Student: A tyrosine with a lysine one helical turn away marks this site on a bacterial SDR family oxidoreductase. The target's sequence is: MKYAMITGATGGIGYELARVFCREGCGVVIVSSDSERLENTKRKLEKEFGAAVTAYEQDLSLPGAAVSVYSRVKADGITPDVLVNNAGFGLAGAADNIDFEHEERMMVLNMISLSQLTRLALTDMYERRSGKILNVSSIGGFQPGPYTASYFAGKAFVTSYSRAVRFEARKKNIDVCILCPGATRTGFFRKEGTETPSNAMDPETTARYAYRQLMKNREFIIPGFLNRIMVQFPVRLKMVYVARSKAPEAATR

The starting design, a minibinder of 67 residues, is: MKVEVYDEDGDKIMEAENKGGKPWRRFEDNVDVGFALSLDEIMKSKDKKEKIRKLSRESKKYKLKIL

A model of the two together, with the target as the first chain:
């Protein structure tokens, strides 16, 4: 049985990717810092698919966490055939306003833990000369983000790191792909007259598209036609747009 | 003022703070875009406490906690 290890699998795109892998007959390894959400997710996937689901509680925003959880998975006799690095969160605000502890934990989760899990999985995949890695970045990783500086920089790190690793892994028959989602649409919160961004996609559609492109070994997986166009815009214009949408109002001071 | 947002399962999915006119927000990558945009606008406003309470009453999916 093939196994897919998915971080951030208890909701959103990560959960929908877990569903796709279960439907395709894979066992899944799910990782989250919240044991109750993990058990709920495990139960839902088992009920829907009869799938082999193994859950590991681990806060990947802490140093050393990636090594710890991967060692536990290996000790249980599981070597992932697919790694999905999806866990992450963002911070918006002026660079001098962002809480130090939140920023450090975001950097560990989005950059350090992602790269460490990638390295650990690569070692196993290189020995087997088989495997796939899907690293979740963002369309925001294609330019700096005023008032989201460390978040966008972290997504740029993911993109740049993954491209370098993909180049090295090519000769070892390992696929490394980068998922760059834009805004994710949900209909659940919609009020009458509330607009959602025109480039928003629902998590299920995003996950299905991402899976198909991963199986085709596409380097960049950018769900949504408009998103694929927008990433080609000049960096300076995108930075001004981000600044206007994220800047604190002077009157709120 | 700090606001925490919880989903139906009791999980914290967002937090926002505006201290002395210096707002910042933590968000999950796959957060509900419509709700996040509404919260951003409220946290910039002068009457944010009243608006947060209104949003909490109107939301059937999310619970908001003012700290």
């Amino acid at each position: 049985m093939k196994y897919a290890m998915i971080t951030g699998a208890t909701g959103g795109i990560g959960y929908e990717l877990a569903r796709v892998f279960c439907r395709e007959g894979c066992g899944v390894v799910i990782v989250s810092s919240d044991s109750e959400r993990l058990e709920n997710t495990k139960r839902k996937l088992e009920k829907e698919f009869g799938a082999a689901v193994t859950a590991y509680e681990q806060d990947l925003s802490l140093p050393g966490a990636a090594v710890s959880v991967y060692s536990r998975v290996k000790a249980d006799g599981i070597t992932p055939d697919v790694l999905v690095n999806n866990a992450g969160f963002g911070l918006a605000g002026a660079a001098d306003n962002i809480d130090f502890e939140h920023e450090e934990r975001m950097m560990v989760l989005n950059m350090i833990s992602l790269s460490q899990l990638t390295r650990l999985a690569l070692t196993d995949m290189y020995e087997r000369r088989s495997g796939k890695i899907l690293n979740v970045s963002s369309i925001g990783g294609f330019q700096p983000g005023p008032y989201t500086a460390s978040y966008f920089a972290g997504k740029a790190f993911v993109t740049s790191y993954s491209r370098a690793v993909r180049f090295e892994a090519r000769k070892k028959n390992i696929d490394v792909c980068i998922l760059c989602p834009g805004a994710t649409r949900t209909g659940f919160f919609r009020k009458e007259g509330t607009e959602t961004p025109s480039n928003a996609m629902d998590p299920e559609t995003t996950a299905r598209y991402a899976y198909r492109q991963l199986m085709k070994n596409r380097e960049f997986i950018i769900p949504g036609f408009l998103n694929r166009i927008m990433v080609q815009f000049p960096v300076r214009l995108k930075m001004v747009y981000v600044a206007r949408s994220k800047a604190p109002e002077a009157a709120t001071r | 003022m700090k606001v925490e947002v919880y989903d139906e399962d009791g999980d914290k999915i967002m937090e926002a703070e505006n201290k002395g006119g210096k707002p910042w927000r933590r968000f999950e990558d796959n957060v509900d875009v419509g709700f996040a945009l509404s919260l951003d606008e409220i946290m910039k406003s002068k009457d944010k406490k009243e608006k947060i309470r209104k949003l909490s009453r109107e939301s059937k999916k999310y619970k908001l906690k003012i700290l």

Tutor: Those are the target's Y151 and K155. Every structure and every effect on binding here is computed, not measured.

Student: What happens with R26I, in the binder's third strand?

Tutor: It is predicted to be deleterious. R26 rests against the target's F89, L91 and H102, while the isoleucine design has no reliable pose. A shorter, branched side chain may be unable to follow that surface as arginine does.

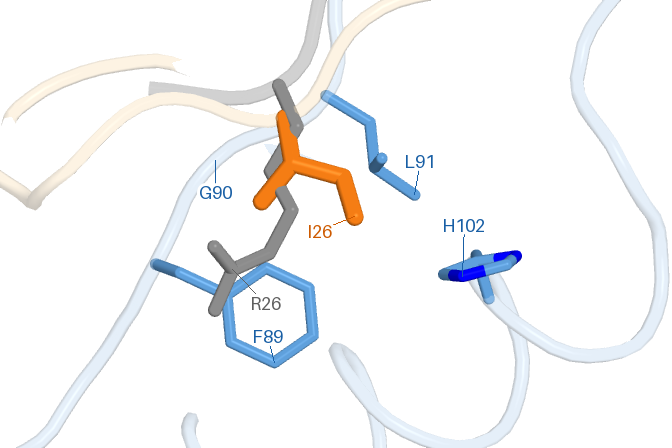
R26I beside target F89, L91 and H102, with the old side chain gray, the new one orange and target residues blue. In every panel, a dashed line is a polar contact in that particular model; the description keeps to bonds found in a majority of the models.

Student: And D11N, in a binder loop?

Tutor: The prediction is neutral. D11 forms a salt bridge with target R37 but sits near the negative target D34. Asparagine still touches R37 and hydrogen-bonds to it. Removing the charge probably gives up an attraction and a repulsion together.

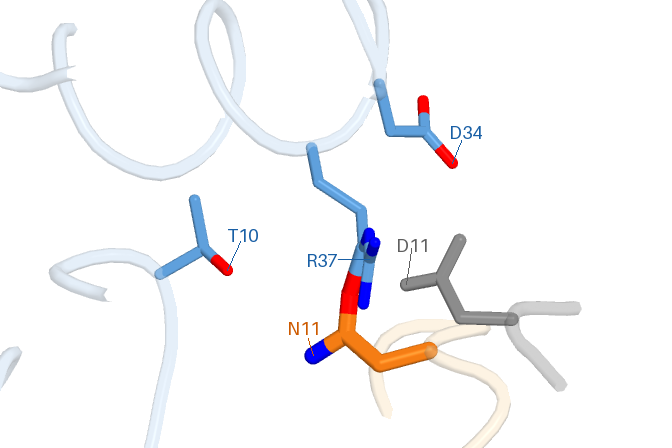
D11N with target T10, D34 and R37.

Student: Does K61R, in another binder loop, matter?

Tutor: It too is predicted to be neutral. K61 lies against target F188, whereas arginine finds no lasting partner. The binder shifts, and its D11 is no longer close to target D34, so a lost contact and an eased repulsion may cancel.

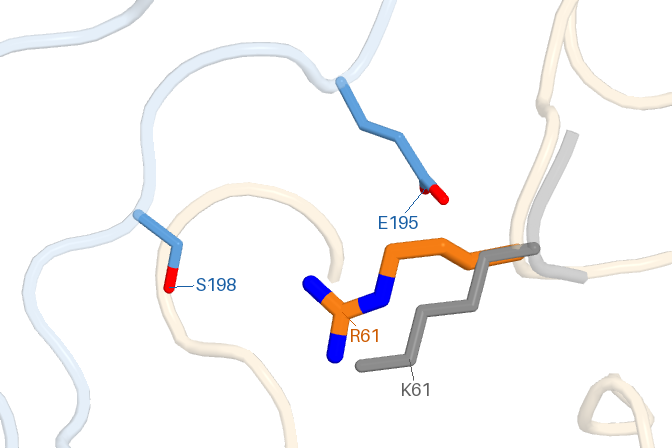
K61R near target E195 and S198, with the old binder overlaid on the new pose.

Student: What about D29L, in the loop after the binder's third strand?

Tutor: Neutral again in the prediction, so the starting design remains the baseline. D29 touches target G88, hydrogen-bonds to target Y151 and forms a salt bridge with target K155. Leucine simply leans on Y151 in a shifted pose. Nonpolar contact with the ring may make up for the polar bonds in this design.

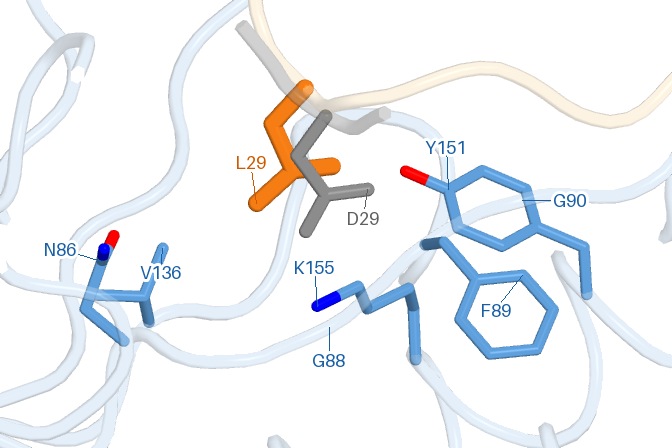
D29L with target G88, Y151 and K155.

Student: How does N30D, next door, fare?

Tutor: It is predicted to be beneficial and joins the baseline. N30 rests on target I13, while aspartate only grazes the target's G11, G12 and I13. Elsewhere, binder P23 gains a backbone hydrogen bond to target N97. The local contacts don't explain the gain.

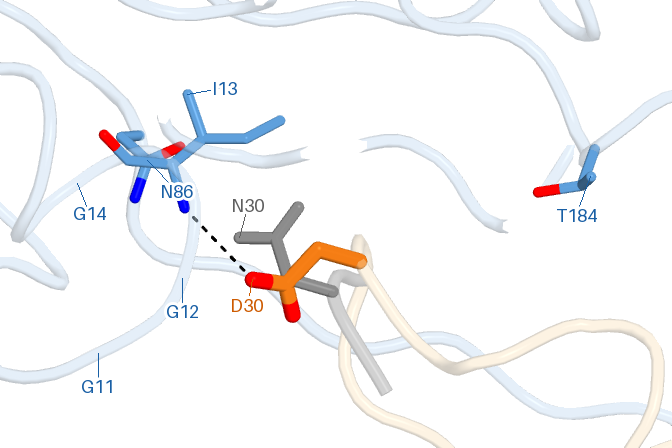
N30D beside target G11, G12 and I13.

Student: On that baseline, what does P23E do in the loop before the third strand?

Tutor: The predicted effect is strongly deleterious. Besides its backbone bond to target N97, the proline sits against target P248. With glutamate, the binder cannot be placed with confidence. Proline restricts the backbone, so it may hold this loop in a shape that fits.

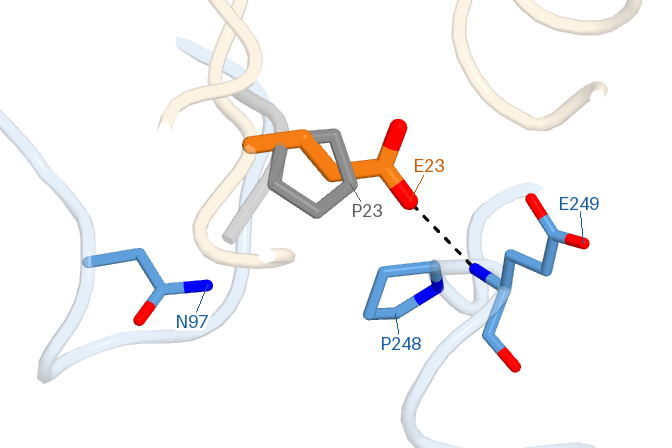
P23E with target N97, P248 and E249.

Student: F27Y adds a hydroxyl in the binder's third strand. What follows?

Tutor: It is predicted to be deleterious. F27 pairs backbone to backbone with target G90 and nestles among the target's G90, L91, A92 and Y151. Tyrosine yields no trustworthy pose. Perhaps its hydroxyl lacks room or a polar partner there.

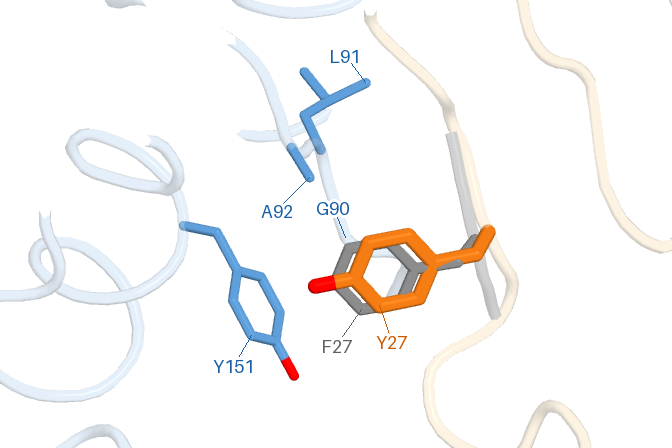
F27Y among target G90, L91, A92 and Y151.

Student: Back in the following loop, what about D29I?

Tutor: Strongly deleterious, by prediction. The mutation removes the carboxylate that bonds to target Y151 and K155, and no dependable pose emerges. Leucine is tolerated in the starting design, so isoleucine's branching next to the backbone may add a cost, though the baseline also differs.

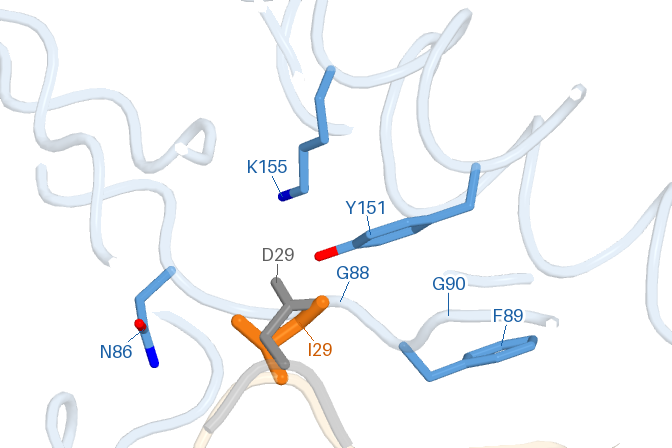
D29I near target G88, Y151 and K155.

Student: And G21K, in the loop that holds the binder's P23?

Tutor: That is also predicted to be strongly deleterious. G21 has no persistent contact with the target, and the lysine design's placement is uncertain, so contacts offer no explanation. Glycine may allow a turn that lysine strains.

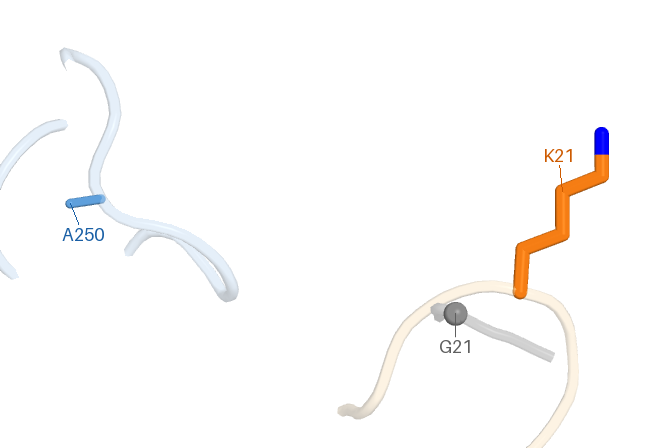
G21K with target A250.

Student: What does D29L do now that the binder carries D30?

Tutor: Here it is predicted to be deleterious. Leucine touches the target's G88, F89 and Y151, and binder K22 gains a backbone hydrogen bond to target N97. These apparently fail to replace aspartate's bonds to target Y151 and K155. A mutation that is neutral in one sequence can be costly once a neighbour changes.

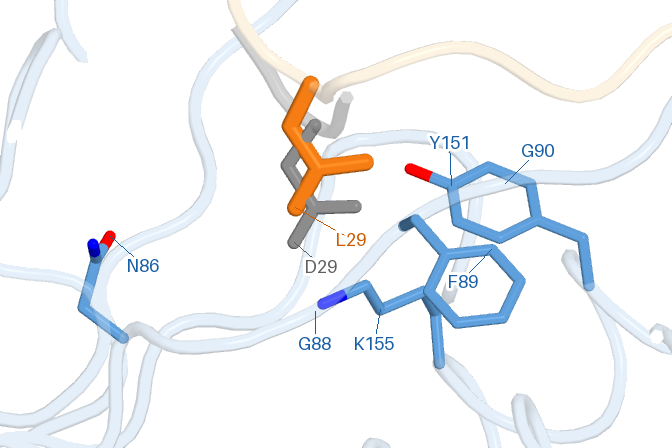
D29L with target G88, F89, Y151 and K155.

Student: How about R26M in the third strand?

Tutor: The prediction is deleterious. Methionine lies on target F89 and L91 just as arginine does, and binder K22 gains a backbone bond to target N97, so the contacts don't account for the loss. Since isoleucine also falls short, arginine's length or charged tip may matter.

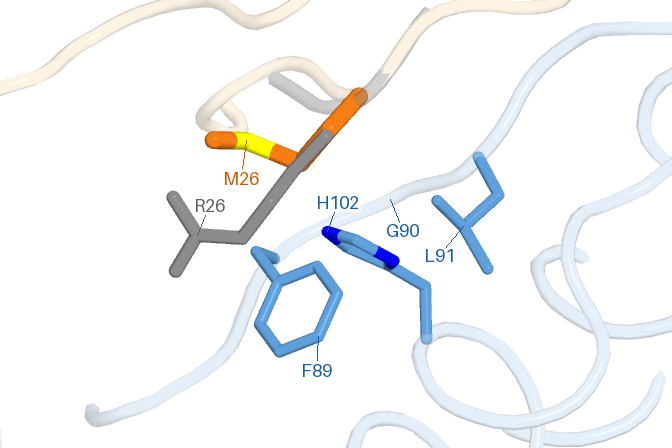
R26M beside target F89 and L91.

Student: What comes of K22R, in the preceding loop?

Tutor: It is predicted to be neutral. Arginine keeps lysine's contact with target N97, adds a backbone hydrogen bond to it and forms a salt bridge with target D96. Binder P23 loses its own bond to N97, however, which may offset those additions.

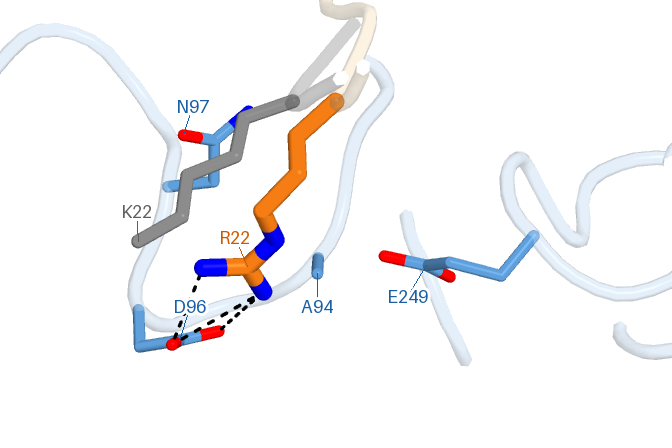
K22R with target D96 and N97.

Student: And D30V, at the loop position already changed?

Tutor: A strongly deleterious effect is predicted. D30 only brushes the target's G11, G12 and I13, yet valine leaves the binder without a reliable pose. Both asparagine and aspartate fare better, suggesting that this loop prefers a small polar residue to a branched hydrophobic one.

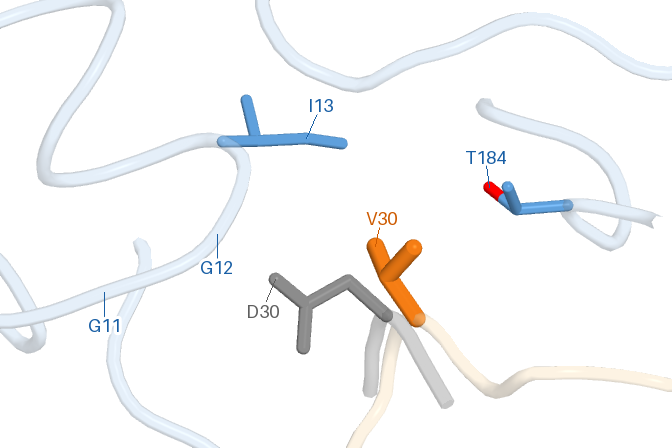
D30V near target G11, G12, I13 and T184.

Student: What does L37F do in the binder's first helix?

Tutor: It is predicted to be deleterious. Either side chain makes only glancing contact with target S245, and the binder's F35 and L55 both gain contact with target F189. The contacts leave the loss unexplained, though the larger ring finds no new partner of its own.

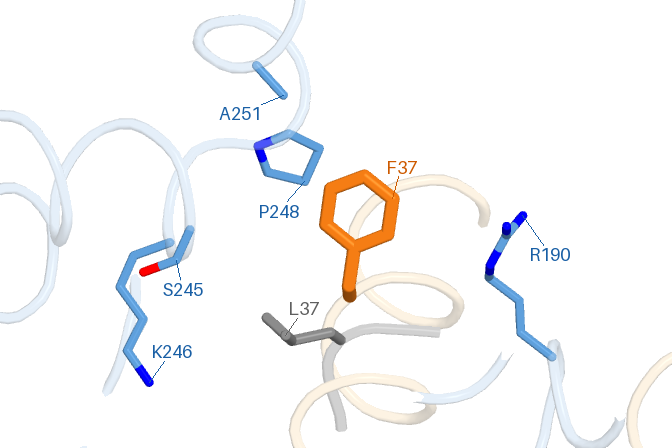
L37F with target S245, K246 and P248.

Student: How does an aromatic ring fare in the loop, with D29F?

Tutor: Deleterious, according to the prediction. Phenylalanine spreads over the target's G88, F89, Y151 and K155 but cannot make aspartate's hydrogen bond or salt bridge. Binder V33 gains contact with target P197, while binder P23 loses its bond to target N97. On this baseline, leucine, isoleucine and phenylalanine all trail aspartate, which suggests that polar pairing is worth more here than extra packing.

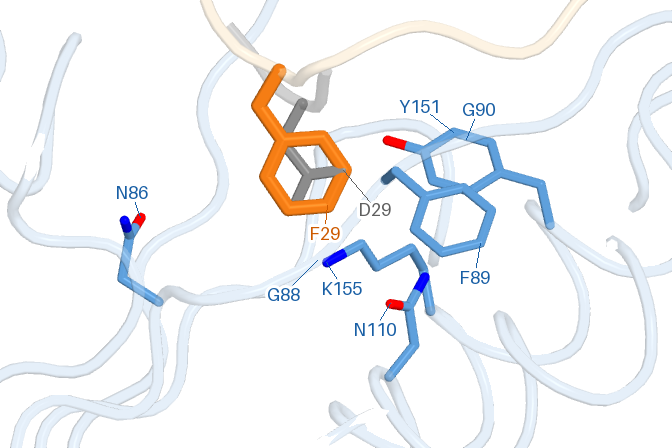
D29F among target G88, F89, Y151 and K155.

Student: What about R25V, in the third strand?

Tutor: It is predicted to be strongly beneficial and joins N30D in the baseline. R25 touches target A92 and pairs with its backbone, but brings a positive charge close to target K246. Valine keeps the backbone bond, drops the charge and suits a strand, any of which may help.

The binder also shifts. Its D7 forms a salt bridge with target R185, its I13 meets that same arginine, and its D30 pairs with the backbone of target T184. Binder D11 is no longer near target D34, while hydrogen bonds from binder E15 to target H102 and from binder K44 to the backbone of target A247 disappear. The gain may reflect this whole rearrangement.

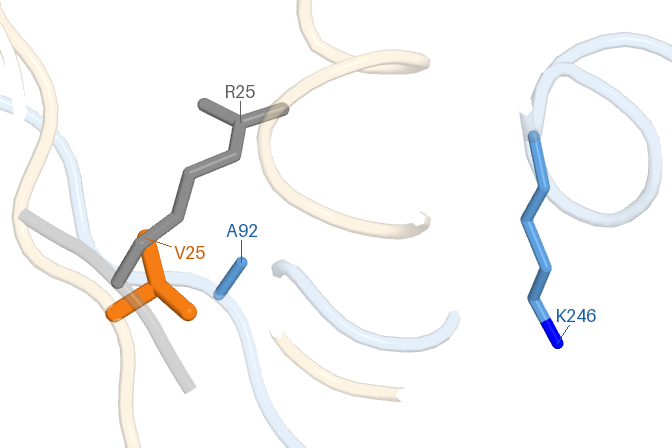
R25V with target A92 and K246.

Student: And D32H, in the loop before the binder's first helix?

Tutor: That comes out neutral in the prediction, so D32 stays. Aspartate pairs backbone to backbone with target R185, whereas histidine holds no stable contact. As the pose moves, binder D30 hydrogen-bonds to target S138 and Y151, and binder L37 meets target T148. Meanwhile the binder's D7 and I13 lose their hold on R185, and its F27 leaves target A92. The exchanges seem to balance.

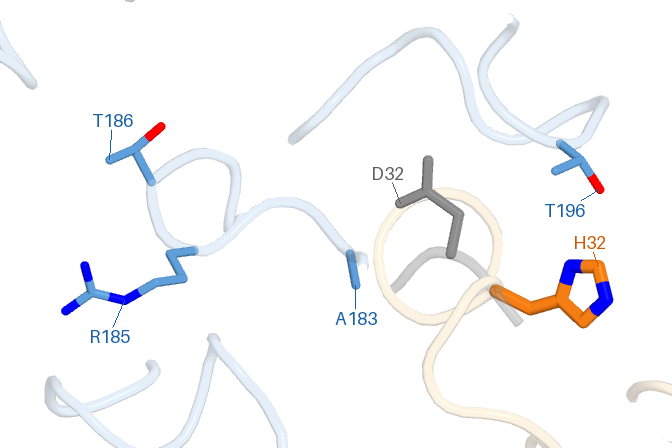
D32H near target A183, R185 and T186.

Student: What does D40L do, within that helix?

Tutor: It is predicted to be beneficial and is carried forward. D40 scarcely reaches the target's A92, G93 and A94, while leucine settles onto A92 and G93. Alanine and glycine offer no countercharge for aspartate, so a hydrophobic side chain plausibly fits better. The gain comes even though binder L37 loses contact with target Y147 and binder S38 loses a hydrogen bond to the backbone of target A247.

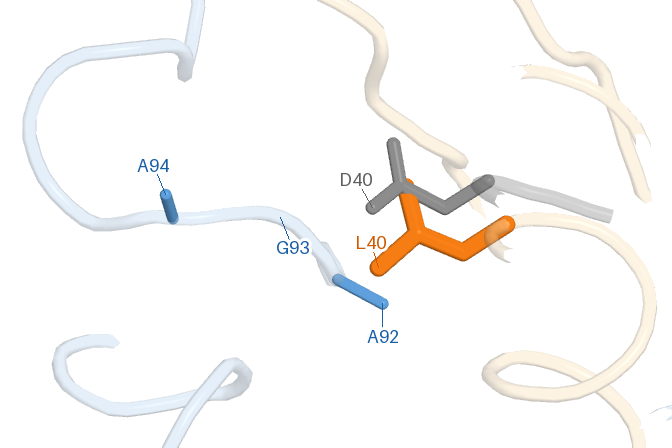
D40L beside target A92, G93 and A94.

Student: Which design ranks highest overall?

Tutor: The one combining R25V, N30D and D40L. It ranks far above the start in predicted binding, and its interface is modelled with confidence. Its sequence is: MKVEVYDEDGDKIMEAENKGGKPWVRFEDDVDVGFALSLLEIMKSKDKKEKIRKLSRESKKYKLKIL

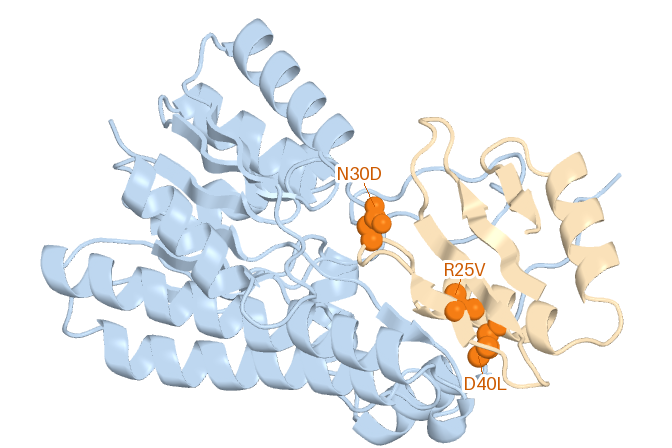
The whole final complex, with the target pale blue, the binder pale orange and the side chains from R25V, N30D and D40L as orange spheres.

Student: So what does this target want from a binder?

Tutor: The predictions favor a strand whose backbone pairs with target G90 and A92, here through binder F27 and V25. Along that strand, W24 lies against the target's L91, I98, D99 and H102, and uncharged valine beats arginine at position 25. Arginine is preferred at 26, over target F89 and L91, and phenylalanine at 27, beside target Y151.

In the next binder loop, they favor aspartate at 29 to engage target Y151 and K155, and aspartate at 30. In the final model, the binder's D30 and D7 both form salt bridges with target R185. Leucine suits binder position 40, against target A92 and G93. The binder's V5, F35, L55, Y62 and L64 also gather around target F188, although no mutation tests them.

The predictions disfavor hydrophobic replacements for the binder's paired aspartates at 29 and 30, a hydroxyl on its F27 and a bulkier ring at its position 37. They also argue against a positive charge close to target K246, and for keeping the binder's G21 and P23, which may shape the loop leading into the pairing strand.